# Shaping a minibinder against EspL

## The starting interface

The starting design is a helical minibinder of 77 residues, modelled against the secretion protein EspL from Mycobacteriaceae.

Target sequence: MATRAEKSSEMIDKLLDAVYRWENKVAAFTATGDPDDDIVLTHDGRGRLIGCDIRAGLQEELTVGELEDAMNDAIAKNAERTYAGIQAMAAEFRKEFAQIPEEFAQHPVAAEFAAALRGVG

Starting design: NDDDDENFFKFFIVSLVELMEQDDSDKVVKIVIVLIRIVENKKTAKKMVSFMLSKLNEFDSEDFDEAKEIAKEFLKS

Modelled complex:
């Protein structure tokens, strides 16, 4: 029979593998705005702007201030889209490990941790 | 839901202590790194890493110096 330490080591190996897969998904992640918009942005999984397409002629239609406002709005909208995508990937990752063997919850440190997480008022 | 998250985090803490008892310093470092990367709420992450650091400090062993250093750097950020 596997000891608790052997089970822990095996589960940590599986978890690390899942973390690397999740990190690769995040690293490959992009979020792109609606192609029908005047300004179409692409962000990567770290929130960096990596693509910007502005409809031809938009600069002739808007003042500099209006263009800046349109750009800031597009950035905010696409940042929200990016955040939602990252959160969805994180939620999928957590589902892989939602069920923890009861033997781990019985370890005395689990109760100590739960108390510490709640804090002392 | 909050109970599922708490049980998930308990797994990390128990695994840390179990692997420290086996003197598996490479995996102890990986547990600390993984926790830092997956916990989005920085306040919650700092509480968990602080707890881990307290457990690491209970073992007076140079084997865990790297894990301790990573934890300390995160808590300063």
């Amino acid at each position: 029979m596997a000891t608790r330490a052997e089970k822990s080591s095996e589960m940590i190996d599986k978890l690390l593998d899942a973390v690397y897969r999740w990190e690769n998904k995040v690293a490959a992640f992009t979020a792109t705005g609606d192609p029908d918009d005047d300004i179409v942005l692409t962000h990567d999984g770290r929130g960096r702007l990596i693509g910007c397409d502005i409809r031809a002629g938009l600069q002739e239609e808007l003042t500099v201030g209006e263009l800046e406002d349109a750009m800031n709005d597009a950035i905010a909208k696409n940042a929200e889209r990016t955040y939602a995508g990252i959160q969805a990937m994180a939620a999928e990752f957590r589902k892989e490990f939602a069920q923890i063997p009861e033997e781990f919850a019985q370890h005395p440190v689990a109760a100590e941790f739960a108390a510490a997480l709640r804090g002392v008022g | 839901n909050d109970d599922d998250d708490e049980n998930f985090f308990k797994f990390f803490i128990v695994s840390l202590v179990e692997l420290m008892e086996q003197d598996d310093s490479d995996k102890v470092v990986k547990i600390v790194i993984v926790l830092i990367r997956i916990v989005e709420n920085k306040k919650t992450a700092k509480k968990m890493v602080s707890f881990m650091l307290s457990k690491l400090n209970e073992f007076d062993s140079e084997d865990f110096d790297e894990a301790k250093e990573i934890a300390k750097e995160f808590l300063k950020s």

The binder's first helix lies along a hydrophobic surface that includes target Ile12, Leu15, Phe97, Ile100 and Phe104. Its second helix meets target Leu16, Val19 and Phe93, while its third covers target Val109, Phe113 and Leu117.

Every structure and effect described here comes from a computational prediction of the interface, and none has been measured. Each candidate introduces mutations into the incumbent, the best binder so far, and they carry forward only if the candidate replaces it.

## The second helix and the start of the first

Which direction does predicted binding move with Ile38→Thr?

Upward, and this candidate becomes the incumbent. On the second helix, isoleucine touched target Phe93. The smaller, more polar threonine keeps that contact, adds target Trp22 and makes a backbone hydrogen bond with target Arg94. The whole binder shifts, bringing its Asn7 to target Ala98 and Ile100 while its Ser15 loses a hydrogen bond to target Ser8. The gain may owe as much to this reseating as to threonine's own contacts.

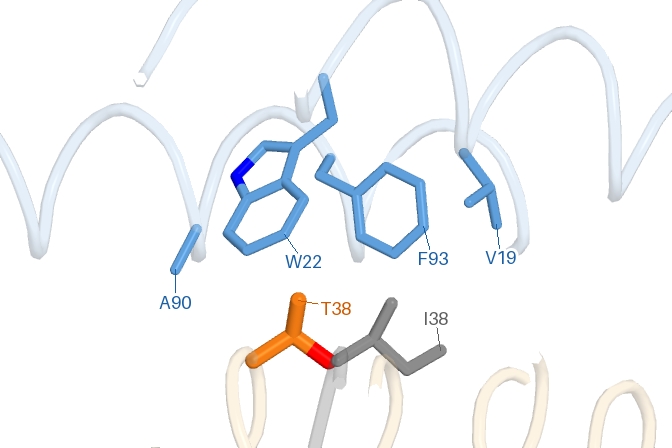
Ile38→Thr near target Trp22, Ala90 and Phe93, with the old side chain gray, the new one orange and target residues blue. Throughout, dashed lines are the polar contacts of just the one model drawn; the description keeps to bonds found in a majority of the models.

Weaker or stronger in the model: the binder with Glu6→Pro?

Neither, so the incumbent stays. The glutamate only grazed target Ala114, and proline finds no lasting partner. Proline is often tolerated in a helix's opening turn, which may explain why it costs nothing here.

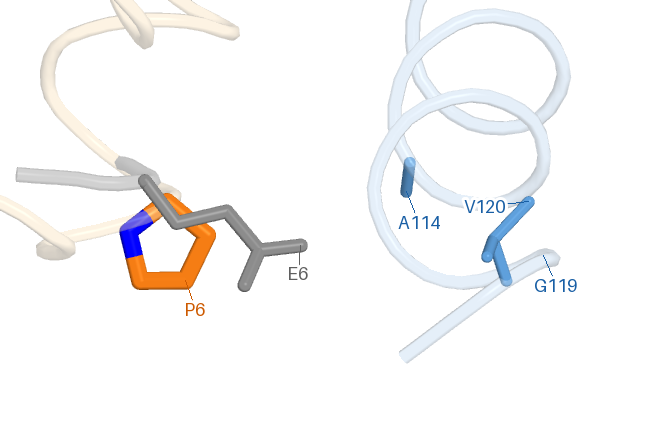
Glu6→Pro near target Ala114, Gly119 and Val120.

## The first helix and its surroundings

Consider Asp5→Trp, Glu18→Ser, Arg37→Val and Lys55→Arg. Do they raise, lower or preserve computed binding?

They lower it. Tryptophan trades a salt bridge with target Arg94 for packing. Serine gives up glutamate's hydrogen bond to target Ser8 and its contact with target His107, and scarcely reaches target Ile12. Valine still meets target Trp22, while the new arginine keeps the salt bridge to target Glu112 but leaves target Val109. Any of these losses could contribute.

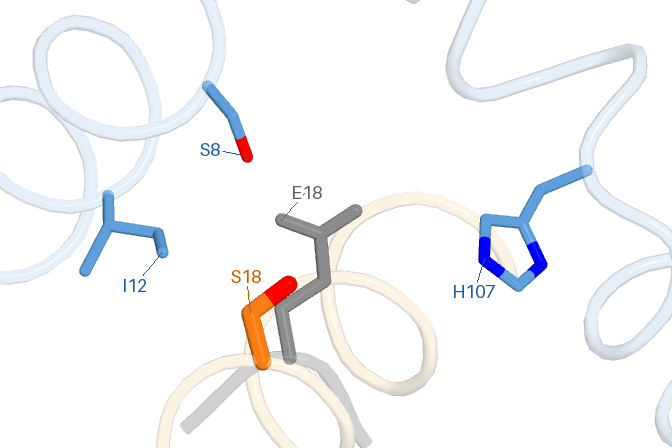
Glu18→Ser beside target Ser8, Ile12 and His107.

Is the combination of Phe8→Ile, Phe12→Leu, Val14→Thr and Ser15→Tyr a predicted gain in affinity?

No, predicted affinity falls sharply. Neither replacement for phenylalanine reaches target Phe93. Threonine keeps target His107 but loses valine's hydrophobic partners, target Phe104, Val109 and Ala110. Tyrosine adds packing around target Met11 and Leu15, so new contacts evidently do not guarantee a better design.

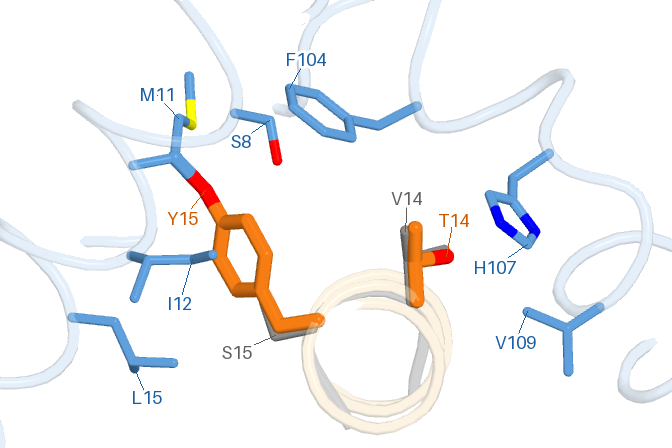
Val14→Thr and Ser15→Tyr among target Met11, Ile12, Leu15, Phe104 and His107.

Should we expect Asp4→Glu with Lys10→Phe to boost binding?

Yes, a boost is predicted, and both mutations join the incumbent. Lysine lay against target Ile100 and Ala110. Phenylalanine keeps these and extends to target Phe104, Ala105, Val109 and Phe113, a nonpolar patch well suited to an uncharged ring. Position 4 loses its contact with target Ala98, so the ring is the likelier cause, although it is not tested alone.

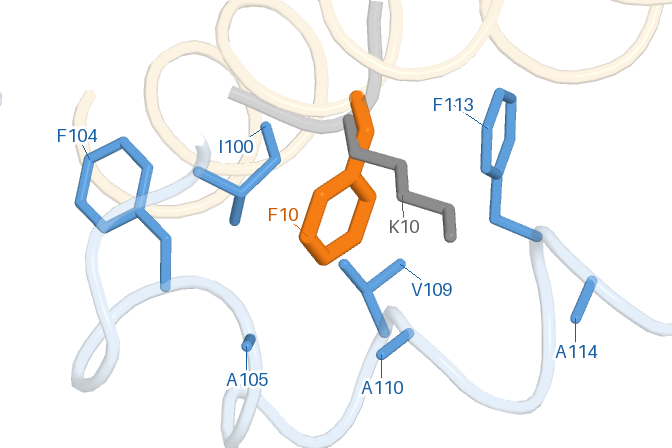
Lys10→Phe among target Ile100, Phe104, Ala105, Val109, Ala110 and Phe113.

## Around target Glu112 and Phe113

Is the set Phe9→Leu, Glu40→Ala, Lys55→Glu and Glu58→Lys harmful or helpful?

Harmful, the model suggests. Reversing the third helix's charges gives position 58 a salt bridge to target Glu112, but turns the bridge at 55 into a likely repulsion. Alanine removes the loop's salt bridge to target Arg94. Leucine settles on target Phe113, while binder Phe10 loses target Phe104 and Ala105. These effects cannot be separated here.

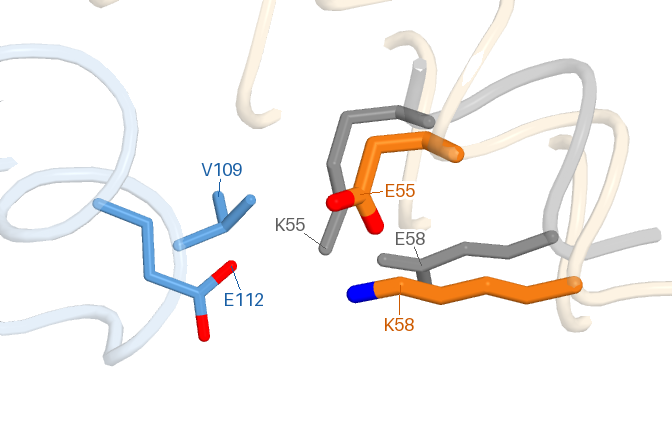
Lys55→Glu and Glu58→Lys beside target Val109 and Glu112.

Which way does modelled binding move with Phe9→Ala alone?

Downward. The old ring only brushed target Phe113, and alanine actually rests against it, so the direct contact does not explain the decline. However, neighbouring binder Phe10 loses target Phe104, Ala105 and Val109. Since leucine at 9 came with a similar change, binder Phe9 may help hold its neighbour in place.

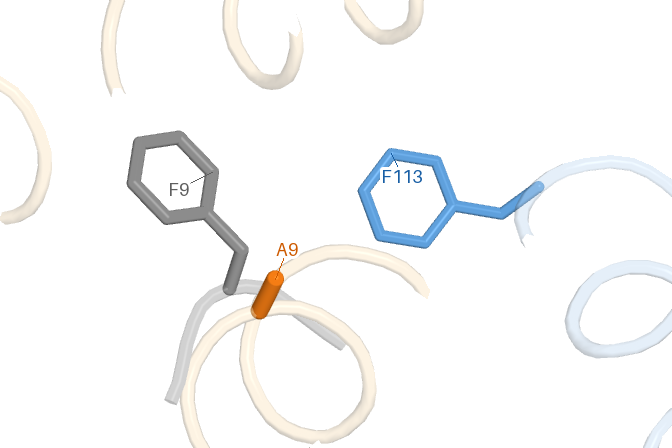
Phe9→Ala beside target Phe113.

Weaker or stronger: the binder with Leu35→Ala and Met48→Thr?

Much weaker, by prediction. Methionine on the third helix spanned target Phe113 and Leu117, whereas the shorter threonine reaches only the former. Binder Phe10 again loses part of its patch. Position 35 has no persistent target contact in either form, so any cost there probably arises within the binder's own fold.

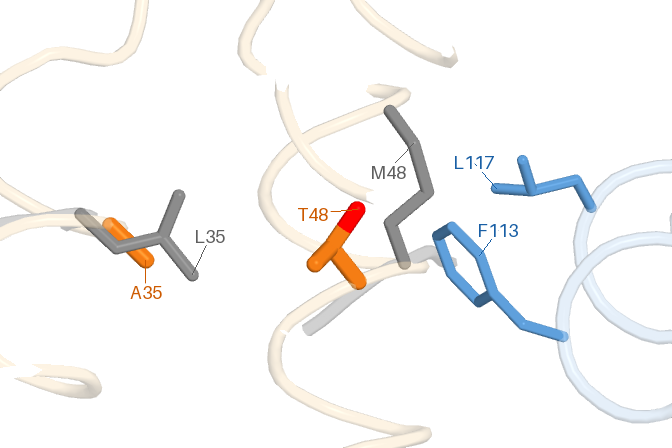
Met48→Thr and Leu35→Ala, shown with target Phe113 and Leu117.

Consider Val14→Leu, Arg37→Pro, Phe51→His and Lys55→Gln. Do they raise, lower or preserve binding?

They lower predicted binding greatly, and the model cannot place the binder reliably, so no new contacts can be read. Previously, binder Val14 met target Phe104 and His107, Arg37 met target Trp22, and Phe51 and Lys55 both met target Val109 and Glu112. A helix disrupted by proline and a more polar ring at 51 are plausible causes, but neither is isolated.

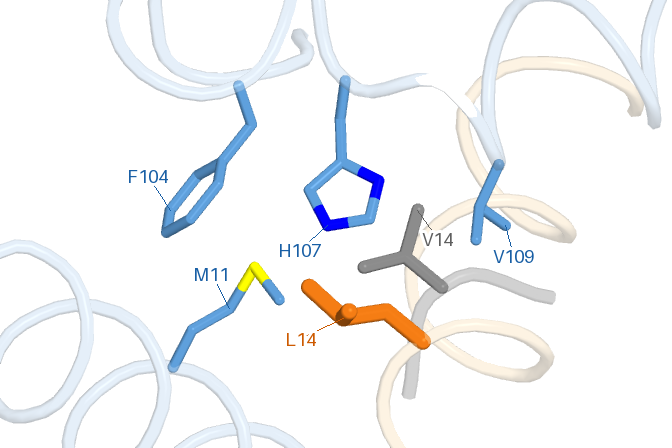
Val14→Leu, shown with target Met11, Phe104, His107 and Val109.

## The binding face of the first helix

Does Phe10→Asp with Glu18→Asp bring a gain in affinity?

No, computed affinity drops steeply. Of the ring's broad patch, aspartate at 10 retains only target Ala110, as might be expected of a short, charged group on a hydrophobic surface. The binder shifts, and position 18 leaves target Ile12 and His107 for target Ala5 and a salt bridge with target Arg4. That bridge apparently cannot offset the losses.

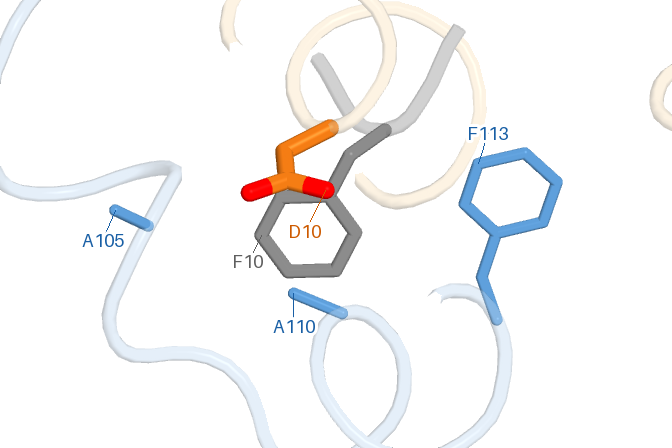
Phe10→Asp near target Ala105, Ala110 and Phe113, with the old binder laid onto the new pose.

Should we expect a boost from Phe10→Tyr, Ser15→Tyr, Glu40→Lys and Glu58→Asp?

No, expect a large decline. Tyrosine at 10 loses target Phe104, Ala105 and Val109, perhaps because its hydroxyl is awkward to bury. Lysine forfeits the salt bridge to target Arg94, while the shorter acid at 58 withdraws from target Glu112. Tyrosine at 15 again packs around target Met11 and Leu15 in a much poorer candidate, which casts suspicion on bulk there without proving it harmful.

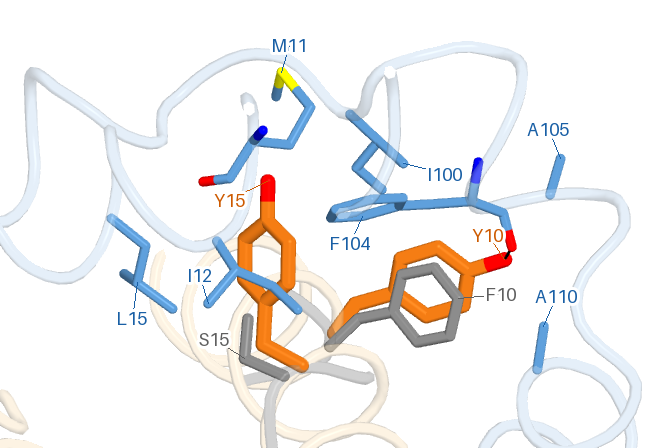
Phe10→Tyr and Ser15→Tyr among target Met11, Leu15, Ile100, Phe104 and Ala110.

Is Glu18→Ile harmful or helpful to predicted binding?

Neither, apparently, and the incumbent keeps glutamate. Isoleucine loses the hydrogen bond to target His107, yet still lies against target Ile12 and His107 and adds target Phe104. Extra hydrophobic packing may balance the missing bond.

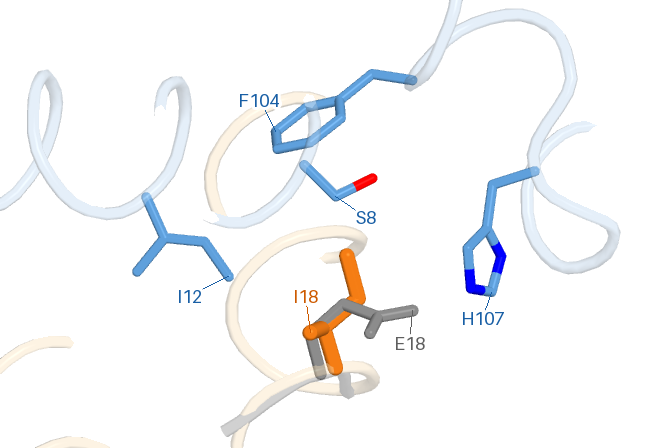
Glu18→Ile beside target Ile12, Phe104 and His107.

## Beside target Trp22

Which direction does computed binding move with Arg37→Lys and Glu40→Asp?

Nowhere; it stays about level, and neither mutation is kept. Both preserve charge and partners: lysine still leans on target Trp22, and aspartate still forms a salt bridge with target Arg94.

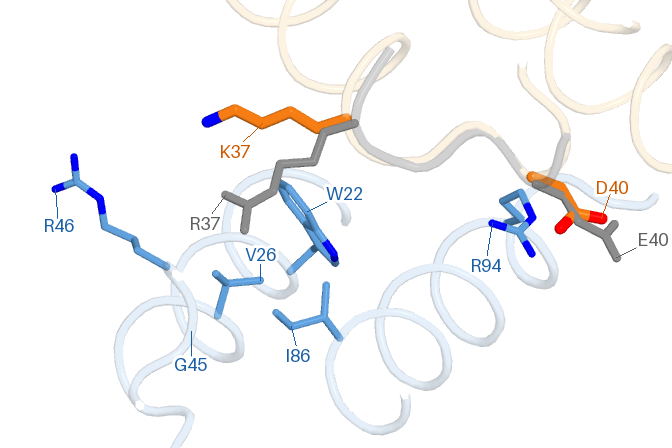
Arg37→Lys and Glu40→Asp near target Trp22, Arg46 and Arg94.

Weaker or stronger: the binder with Arg37→Trp?

Weaker, in the model. Tryptophan keeps the contact with target Trp22 and removes a positive charge near target Arg46, which sounds favorable. Binder Phe12 loses target Val19, but that also happens in the two preceding neutral candidates. The contacts leave this decline unexplained.

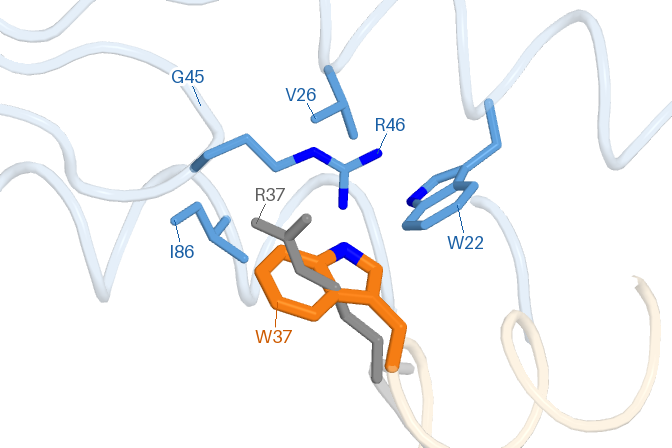
Arg37→Trp near target Trp22, Val26, Arg46 and Ile86.

## The target's aromatic patches

Consider Phe51→Gln. Does it raise, lower or preserve modelled binding?

It lowers it greatly. The third helix's ring covered target Val109, Glu112, Phe113 and Ala116, and polar glutamine holds none of them. The binder moves, and even its distant Asn7 loses target Ala98 and Ile100. This single mutation suggests that the ring anchors the whole arrangement.

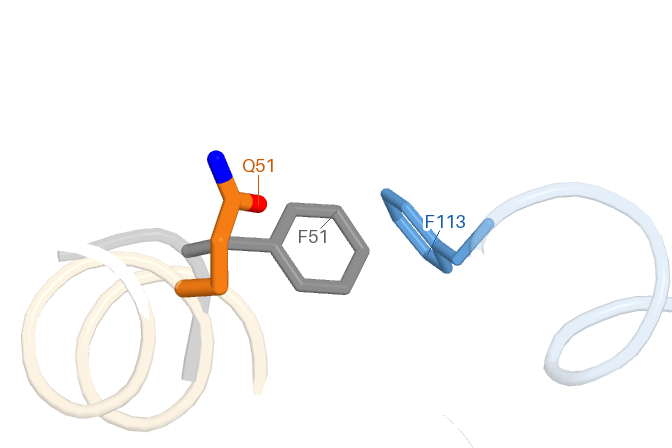
Phe51→Gln near target Phe113, with the old binder laid onto the new pose.

Is Arg37→Leu with Thr38→Val a gain-of-affinity pair?

No, it reduces predicted affinity. Leucine still meets target Trp22, and valine retains threonine's partners, including the backbone hydrogen bond with target Arg94. The local contacts offer no explanation, though farther away binder Phe10 loses target Val109 and binder Phe12 loses target Val19 and Phe97. This end of the second helix may prefer polar side chains.

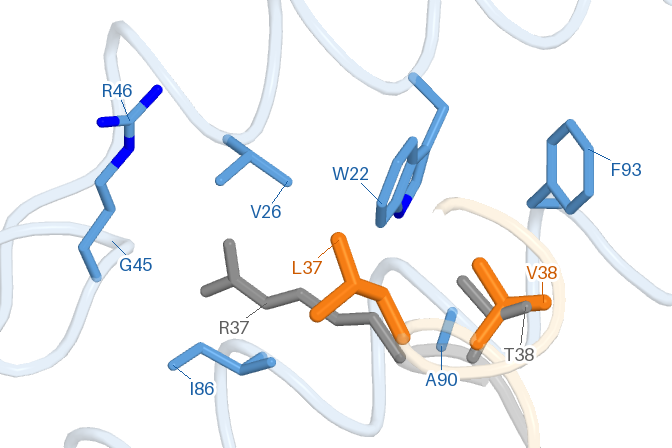
Thr38→Val and Arg37→Leu near target Trp22, Arg46, Ala90 and Phe93.

Should we expect Asn1→Ser, Asp5→Glu, Phe11→Ile and Arg37→Asn to boost binding?

Yes, the model predicts a boost, and this candidate becomes the incumbent. Isoleucine releases target Leu15 but keeps target Phe97, Ile100, Pro101 and Phe104, while binder Ile13 gains target Phe113. Asparagine leaves target Trp22 and removes the like charge near target Arg46. Positions 1 and 5 have no stable target contact before or after. A better fit at 11 or a small, neutral, polar group at 37 could be responsible, but the credit cannot be assigned.

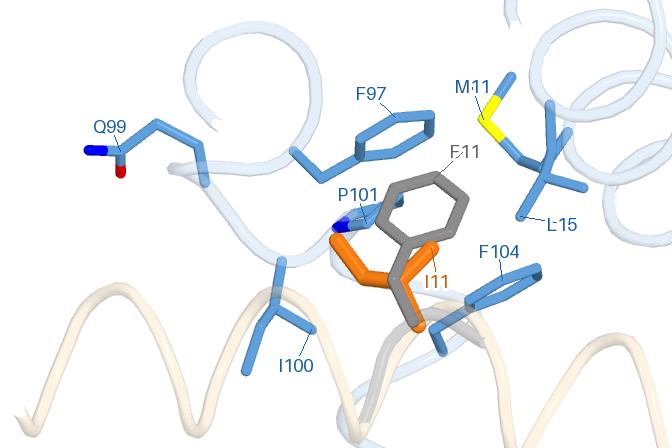
Phe11→Ile among target Leu15, Phe97, Ile100, Pro101 and Phe104.

## The whole interface

This incumbent is the best design overall, with a confidently modelled interface and far better predicted binding than the start. It carries Asn1→Ser, Asp4→Glu, Asp5→Glu, Lys10→Phe, Phe11→Ile, Arg37→Asn and Ile38→Thr.

Final design: SDDEEENFFFIFIVSLVELMEQDDSDKVVKIVIVLINTVENKKTAKKMVSFMLSKLNEFDSEDFDEAKEIAKEFLKS

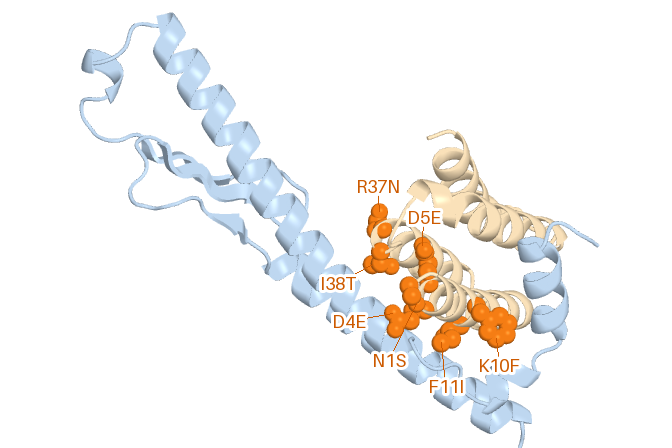
The final complex, with the target pale blue, the binder pale orange and side chains that differ from the start as orange spheres.

The predictions favor a binder that covers EspL's hydrophobic surface with phenylalanines at 10 and 51, both reaching target Val109 and Phe113. Binder Phe9 seems to give indirect support. Binder Phe8, Ile11, Phe12, Val14 and Met48 complete the nonpolar face, with Leu35 perhaps supporting the fold, although the evidence for these comes from combined mutations.

Around that face, the predictions favor threonine at binder position 38, a polar residue at 37, and either glutamate or isoleucine at 18 to reach target Ile12 and His107. They are also consistent with keeping an acid at 40 beside target Arg94 and lysine at 55 beside target Glu112.

They argue most directly against glutamine at binder position 51, alanine at 9 and tryptophan at 37. More tentatively, they discourage charge or a hydroxyl at 10, tyrosine at 15, short polar side chains at 18, and proline or other hydrophobic residues at 37.